The target was the protein component of ribonuclease P, the enzyme that trims the 5′ ends of precursor tRNAs, from a bacterium of the Patescibacteria group.

Target sequence: MLPRVNRLNKQKDFEAVFSRGKLKQDSFLLVRGLPNTYEFSRFGFIVSTRVSKKAVARNRLRRQMSEIIRINLKRIKKGFDIVLAARAKLVGVSYKEMEDVLLGLLKNMNIYV

Starting binder, a 92-residue minibinder: MKSLEEFREELKKLLEYYKNKFDIDEASPFFGKLMQLIRRAEKQVDKKKRKELKKIRKETKDFLYDIFEASEEEIKEEKKKIAKKIFKVLDQ

Modelled complex:
């Protein structure tokens, strides 16, 4: 589980990231990042019903993305609010493929080293 | 008093700035800013209008979370629909 301090869970904070966050995306994922004022980064995960109509599949995907972030947390820059949104193509990719795509996007945002 | 007029003007400015911006990269900031504006308006209105604005903000959120799979036409129509609903509430 991602530590509580690293969870972006208030709707107001999601609104800010969507409103002012810098966007990077590919065919698998969309990532928006917004500097915050904390000594830690916070992560929110969105998997819409248009990605999968099966709640079990959406929850699994959210957990997989969250686990990738948790394992790599030390290599992610602190002080950012980050929203990760799955696109339909992410359904069915292997965990390793998902990890590569996700971390690659964070690297392109200059928040993963 | 003046706060509702200010929110009308902010909404008009937001709509004008984003009037021809329908791709995901530009449209998602619009809906994010719109939700922030609605949230501020909720604090300035009576209980009845606040309830209606909260419903509209929830509808906006639901669309924003699905926006990555929305067509440009769907985005265009949703902007119009939500704006009409907000102005109707403010004009009551």
């Amino acid at each position: 589980m991602l530590p509580r301090v690293n969870r972006l869970n208030k709707q107001k904070d999601f609104e800010a990231v969507f409103s002012r966050g810098k966007l990077k995306q590919d065919s698998f994922l969309l990532v928006r990042g917004l500097p915050n004022t904390y000594e830690f980064s916070r992560f929110g995960f969105i998997v819409s019903t248009r990605v999968s109509k099966k709640a079990v599949a959406r929850n699994r995907l959210r957990r997989q993305m969250s686990e990738i972030i948790r394992i790599n947390l030390k290599r992610i820059k602190k002080g950012f609010d980050i929203v990760l949104a799955a696109r339909a193509k992410l359904v069915g990719v292997s965990y390793k493929e998902m990890e590569d795509v996700l971390l690659g996007l964070l690297k392109n945002m200059n928040i993963y080293v | 008093m003046k706060s509702l007029e200010e929110f009308r003007e902010e909404l008009k400015k937001l709509l004008e700035y984003y009037k021809n911006k329908f791709d995901i990269d530009e449209a998602s900031p619009f809906f994010g800013k719109l939700m922030q504006l609605i949230r501020r308006a909720e604090k300035q209105v009576d209980k009845k209008k606040r309830k209606e604005l909260k419903k509209i903000r929830k509808e906006t959120k639901d669309f924003l979370y699905d926006i990555f799979e929305a067509s440009e036409e769907e985005i265009k129509e949703e902007k119009k629909k939500i704006a009409k609903k907000i102005f109707k509430v403010l004009d009551q």

The site comprised a helical stretch of the target from Gln11 to Arg20, strand residues including Leu23, Leu30, Arg32 and Ile46, and a region around loop residues Ser48, Arg50 and Arg87. Nothing was measured in the laboratory: all structures were modelled, and each effect was judged from the predicted interface. Each variant carried one mutation in the binder and was compared with the incumbent, the best design up to that point. The starting binder could not be placed on the target with confidence.

## Variant 1: Phe68Pro

Phe68Pro was predicted to stabilize the complex greatly and was carried forward. The binder now had a defined position, with loop residue Pro68 resting against target Leu30 and its backbone hydrogen-bonded to target Arg87. Proline restricts backbone rotation, so it may have held the loop in a suitable shape while offering a compact nonpolar surface.

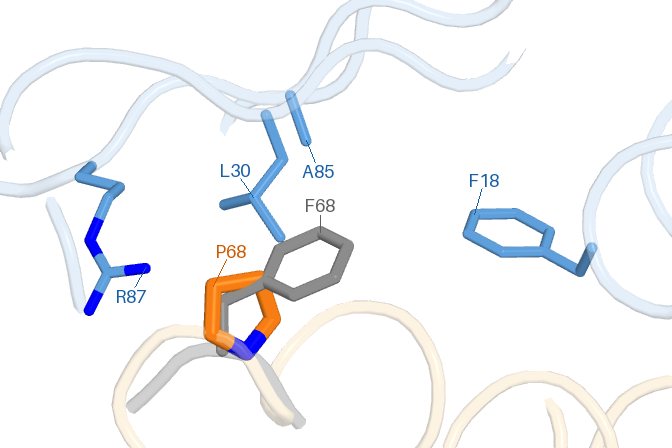
Phe68Pro with target Phe18, Leu30, Ala85 and Arg87; the old side chain is gray, the new one orange and target residues blue. Only one of the repeated predictions is pictured each time, with dashes for its possible hydrogen bonds; only those that persist from model to model count as bonds in the text.

## Variant 2: Tyr65Met

Tyr65Met was computed to be strongly unfavorable. In helix 3, tyrosine had packed against target Phe18 and Ile46; methionine kept Ile46 but exchanged Phe18 for Phe14. Binder Ile24 also lost a backbone hydrogen bond to target Arg32, and binder Met35 left target Gln11. A rigid aromatic ring probably fitted this hydrophobic patch better than a flexible chain.

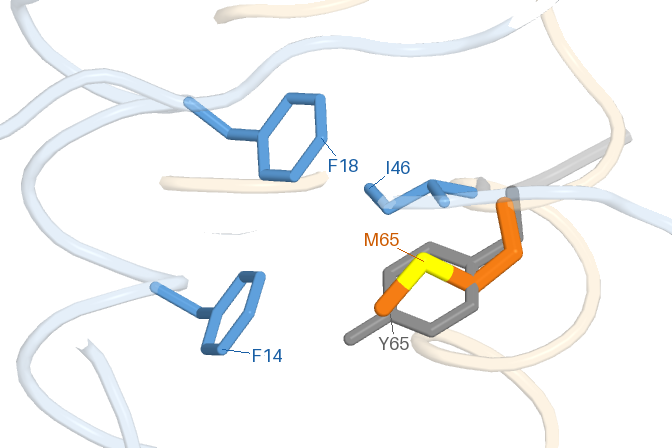
Tyr65Met with target Phe14, Phe18 and Ile46.

## Variant 3: Glu74Arg

Glu74Arg came out far behind in the prediction. The helix 4 glutamate had formed a salt bridge with target Arg50, whereas the arginine variant had no reliable placement at all. Reversing the charge presumably turned attraction into repulsion.

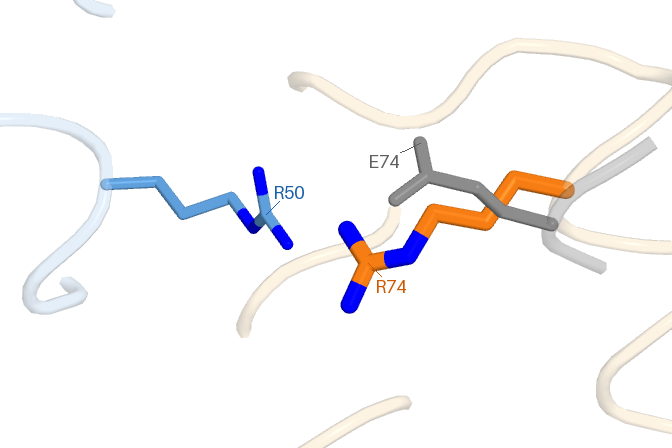
Glu74Arg with target Arg50.

## Variant 4: Gln36Glu

Gln36Glu was predicted to be helpful and entered the incumbent. Glutamate kept the hydrogen bond from helix 2 to target Ser19, added packing on target Glu15 and formed a salt bridge with target Arg20. Gaining a charge without changing size apparently outweighed the loss of hydrogen bonds from binder Arg39 and Arg57 to target Gln11.

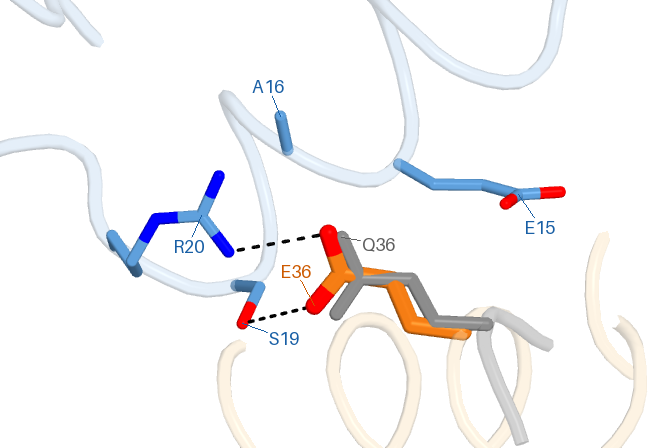
Gln36Glu with target Glu15, Ala16, Ser19 and Arg20.

## Variant 5: Lys61Arg

Lys61Arg was computed to be neutral and was not retained. The helix 3 lysine had lain against target Gln11, which arginine only grazed, while binder Tyr65 gained a hydrogen bond to that glutamine. The changes may have offset each other, or simply mattered little.

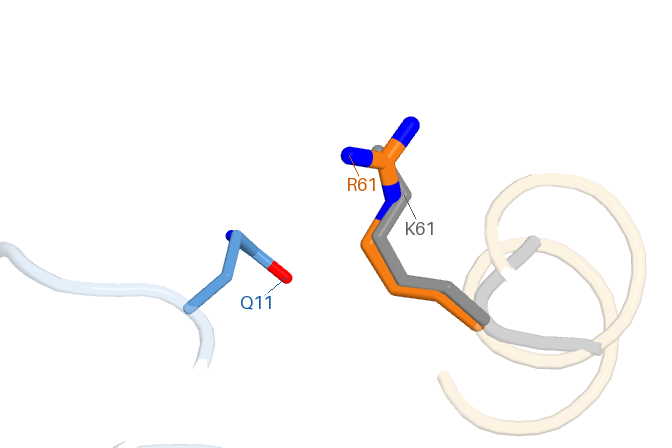
Lys61Arg with target Gln11.

## Variant 6: Met35Ile

Met35Ile was predicted to destabilize the complex severely. Methionine had packed from helix 2 against target Gln11 and Glu15, but with isoleucine the binder could no longer be positioned confidently. Hydrophobicity alone seemed insufficient: a shorter, β-branched side chain may not have matched methionine's reach.

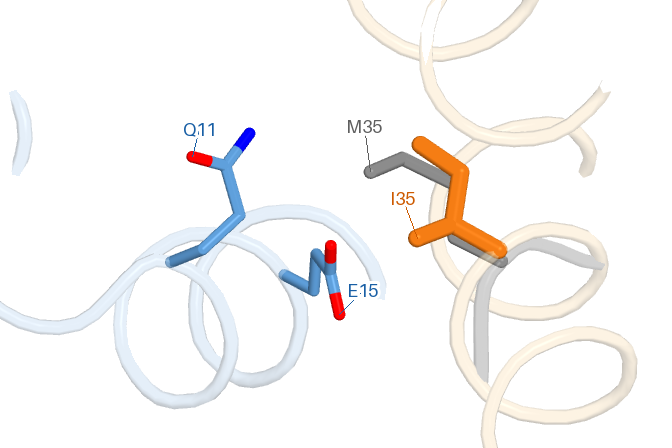
Met35Ile with target Gln11 and Glu15.

## Variant 7: Ser28Met

Ser28Met came out ahead in the prediction and was adopted. In helix 2, serine's hydrogen bond to target Arg32 gave way to methionine packing against target Phe18, Leu30 and Arg32, which probably buried more nonpolar surface.

Binder Asp25 also gained a salt bridge with target Arg32, binder Pro29 settled against target Ser19, and binder Arg39 recovered its bond to target Gln11. Binder Lys33 lost a hydrogen bond to the target's Ser19 backbone.

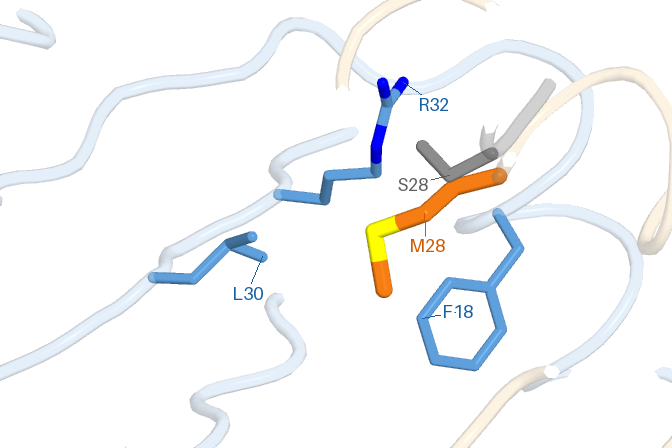
Ser28Met with target Phe18, Leu30 and Arg32.

## Variant 8: Met35Ala

Met35Ala was computed to be highly unfavorable. Alanine still touched target Glu15 but no longer reached target Gln11, which also lost its hydrogen bond from binder Arg39. Together with the isoleucine result, this suggested that position 35 needed a long side chain.

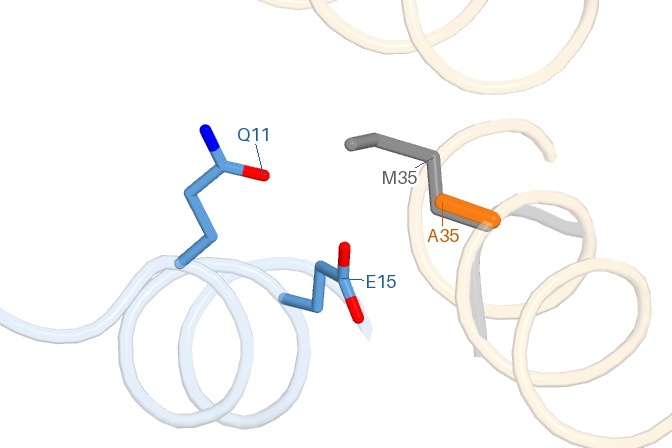
Met35Ala with target Gln11 and Glu15.

## Variant 9: Arg39Tyr

Arg39Tyr was predicted to be very harmful. From helix 2, arginine had engaged three target residues, hydrogen-bonding to Gln11, packing on Lys12 and pairing with Glu15. Tyrosine, lacking its charge and flexibility, made no persistent contact. The backbone bonds from binder Gly32 and Lys33 to target Ser19 also disappeared, as did binder Glu36's packing on target Glu15, suggesting a wider loosening of the helix's hold.

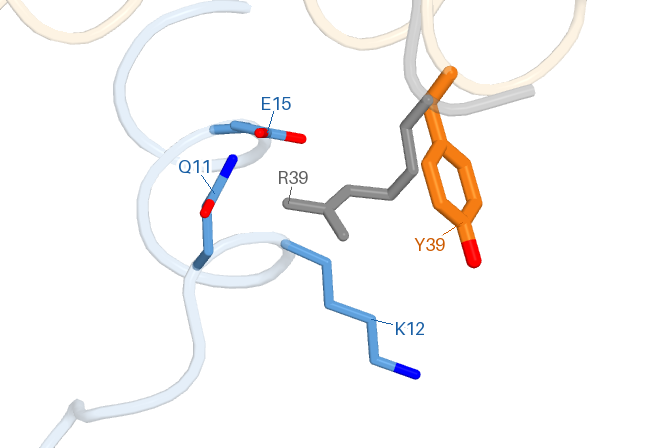
Arg39Tyr with target Gln11, Lys12 and Glu15.

## Variant 10: Glu69Ala

Glu69Ala fell far behind in the prediction. This loop glutamate had packed against target Arg50, Arg87 and Ala88, with a salt bridge to Arg87, a hydrogen bond to the Ala88 backbone and another from its own backbone to Arg50. Alanine left the binder without a dependable placement, suggesting that the carboxylate anchored the loop.

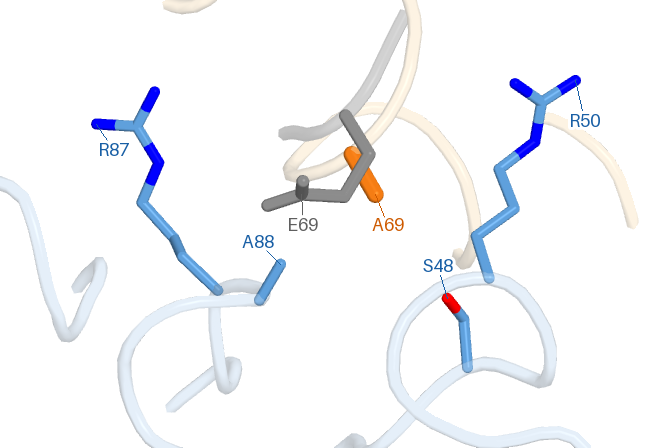
Glu69Ala with target Ser48, Arg50, Arg87 and Ala88.

## Variant 11: Asp66Tyr

Asp66Tyr was predicted to destabilize the complex markedly. In helix 3, aspartate had hydrogen-bonded to target Ser48 and formed a salt bridge with target Arg50. Tyrosine touched and hydrogen-bonded to Arg50 but lost both of those interactions. Binder Arg39 and Arg57 also lost their bonds to target Gln11, and the former left target Lys12, so the bulky ring may have shifted the binder.

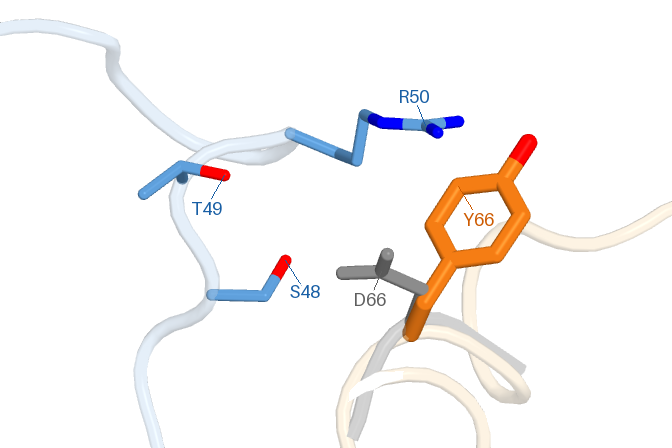
Asp66Tyr with target Ser48, Thr49 and Arg50.

## Variant 12: Asp66Glu

Asp66Glu was predicted to be harmless but offered no gain, so aspartate stayed. Glutamate preserved the packing and salt bridge with target Arg50. The hydrogen bond to target Ser48 and binder Pro29's contact with target Ser19 were lost, at no apparent cost.

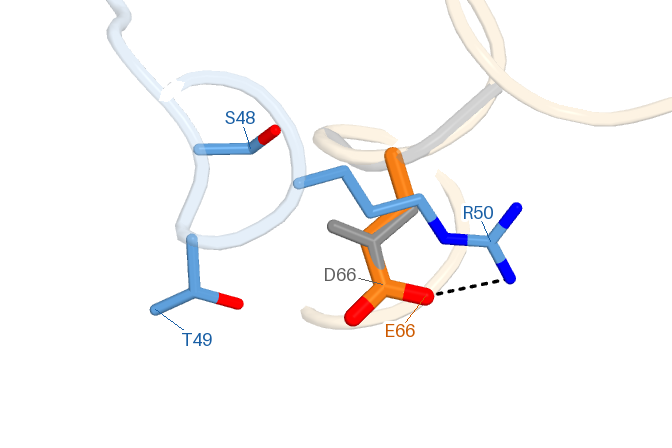
Asp66Glu with target Ser48, Thr49 and Arg50.

## Variant 13: Arg57Glu

Arg57Glu was computed to be strongly unfavorable. The helix 3 arginine had hydrogen-bonded to target Gln11, whereas glutamate found no lasting partner. Binder Pro29 left target Arg32, and binder Gly32 and Lys33 lost their backbone bonds to target Ser19. Since the Gln11 bond had been lost without a net penalty in variant 4, repulsion from nearby target Glu15 was a plausible contributor.

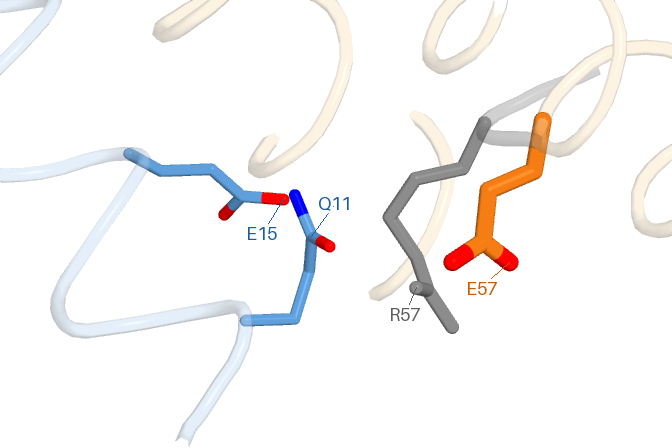
Arg57Glu with target Gln11 and Glu15.

## Variant 14: Pro29Ser

Pro29Ser was predicted to stabilize the complex and joined the incumbent. Proline had rested on target Ser19 and Arg32; serine instead hydrogen-bonded to the Ser19 backbone. Binder Lys33 regained a bond to that backbone too, while the bonds from the binder's Gly32 and Lys33 backbone to target Ser19 were lost. A small polar residue may have let helix 2 sit more comfortably.

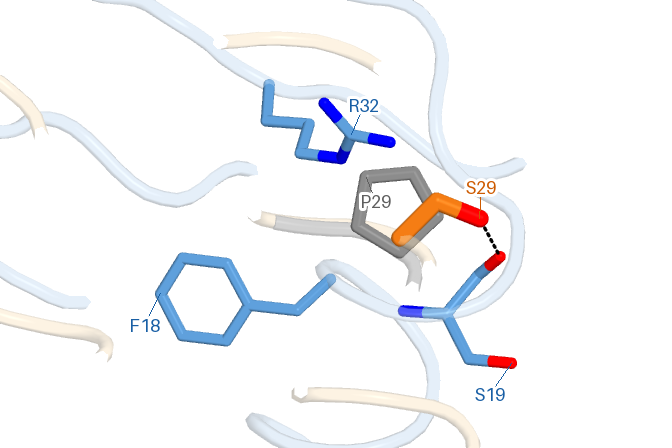
Pro29Ser with target Phe18, Ser19 and Arg32.

## Variant 15: Asp25Trp

Asp25Trp was predicted to be very harmful. Tryptophan kept the helix 2 contact with target Leu23 but lost both the salt bridge and the backbone hydrogen bond to target Arg32. Binder Ser29 switched from target Ser19 to Arg32, and binder Arg57 paired with target Glu15, without compensating. Lost charge, added bulk or both could have been responsible.

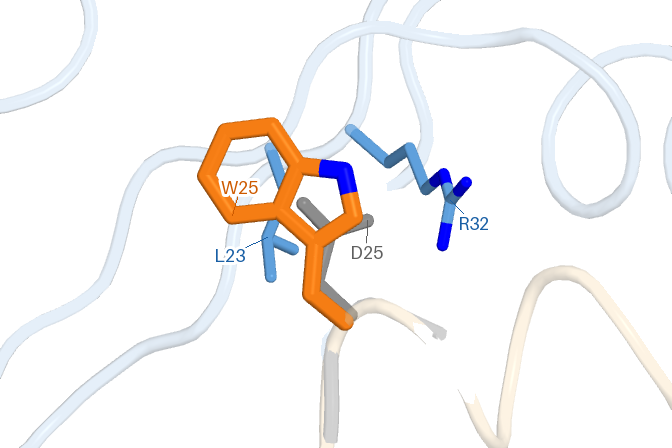
Asp25Trp with target Leu23 and Arg32.

## Variant 16: Lys61Arg

Lys61Arg, tested on the updated incumbent, again came out level in the prediction and was set aside. This time lysine only brushed target Gln11 and arginine packed against it, while binder Arg57 gained a salt bridge with target Glu15. Additional contacts thus did not guarantee a better predicted interface.

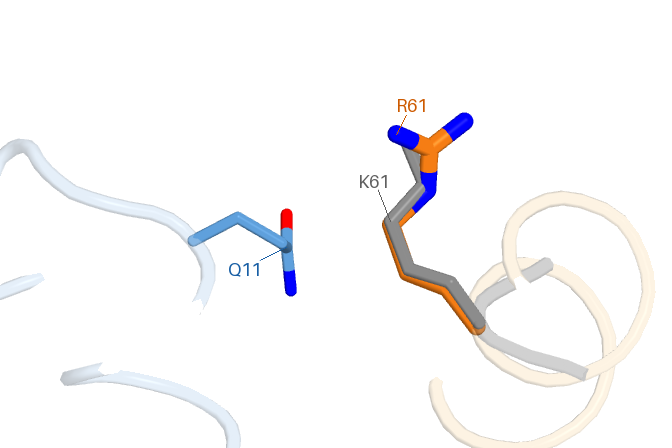
Lys61Arg with target Gln11.

## Variant 17: Ser29Thr

Ser29Thr was computed to be neutral, and serine remained. Threonine hydrogen-bonded to target Arg32 instead of the target's Ser19 backbone. Binder Met28 lost contact with target Leu30, while binder Arg57 paired with target Glu15. Either small hydroxyl residue appeared adequate, regardless of its partner.

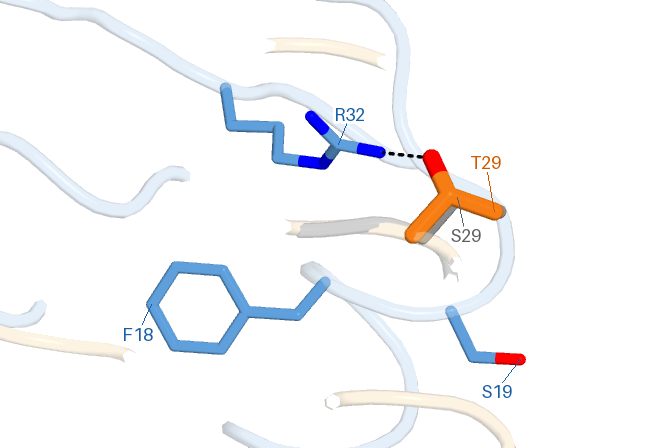
Ser29Thr with target Phe18, Ser19 and Arg32.

## Variant 18: Asp66Ser

Asp66Ser was predicted to be harmless, though no improvement, and was not kept. Serine still touched target Arg50 but had neither the salt bridge nor the hydrogen bond to target Ser48. Both therefore seemed dispensable, pointing to bulk rather than lost charge as the likelier problem with tyrosine.

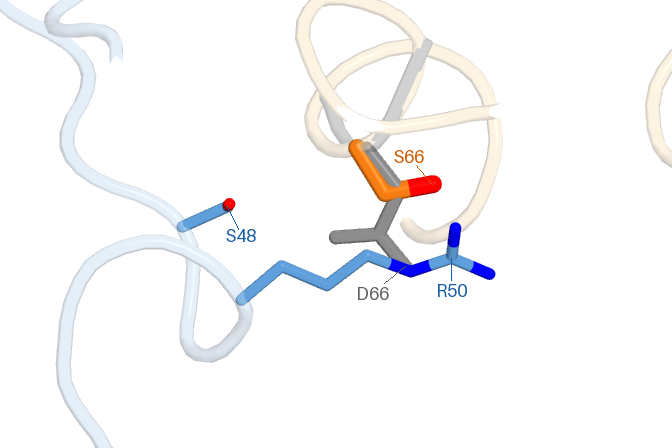
Asp66Ser with target Ser48 and Arg50.

## Final design and target preferences

The best design combined Phe68Pro, Gln36Glu, Ser28Met and Pro29Ser. It came out far ahead of the start in the prediction, with a confidently modelled interface.

Final sequence: MKSLEEFREELKKLLEYYKNKFDIDEAMSFFGKLMELIRRAEKQVDKKKRKELKKIRKETKDFLYDIPEASEEEIKEEKKKIAKKIFKVLDQ

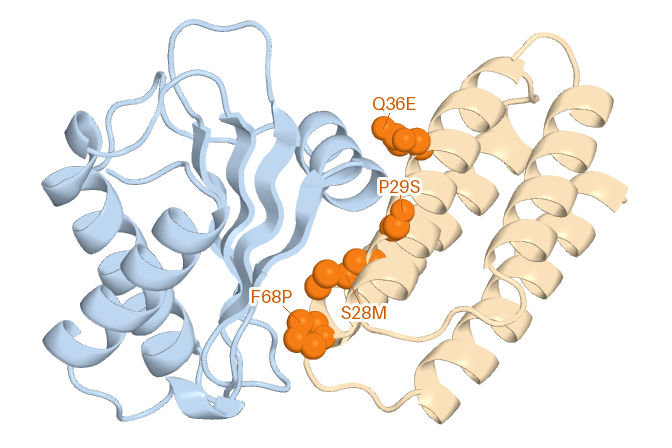
The whole final complex, with the target pale blue, the binder pale orange and side chains differing from the start as orange spheres.

The predictions favored nonpolar cover over the target's Phe18, Leu30 and Ile46, supplied by binder Met28, the aromatic Tyr65, the loop's Pro68 and the untested Leu64. Around this patch they favored complementary charges. Binder Asp25, Glu36, Glu69 and Glu74 met target Arg32, Arg20, Arg87 and Arg50, respectively. Near target Gln11 and Glu15, the preference was for arginine at binder positions 39 and 57 and a long, unbranched methionine at 35.

Other binder positions allowed some choice: serine or threonine at 29, lysine or arginine at 61, and aspartate, glutamate or serine at 66. The changes predicted to be worth avoiding were charge reversal at 57 or 74, shorter side chains at 35 or 69, loss of the ring at 65, and bulky aromatics at 25, 39 or 66.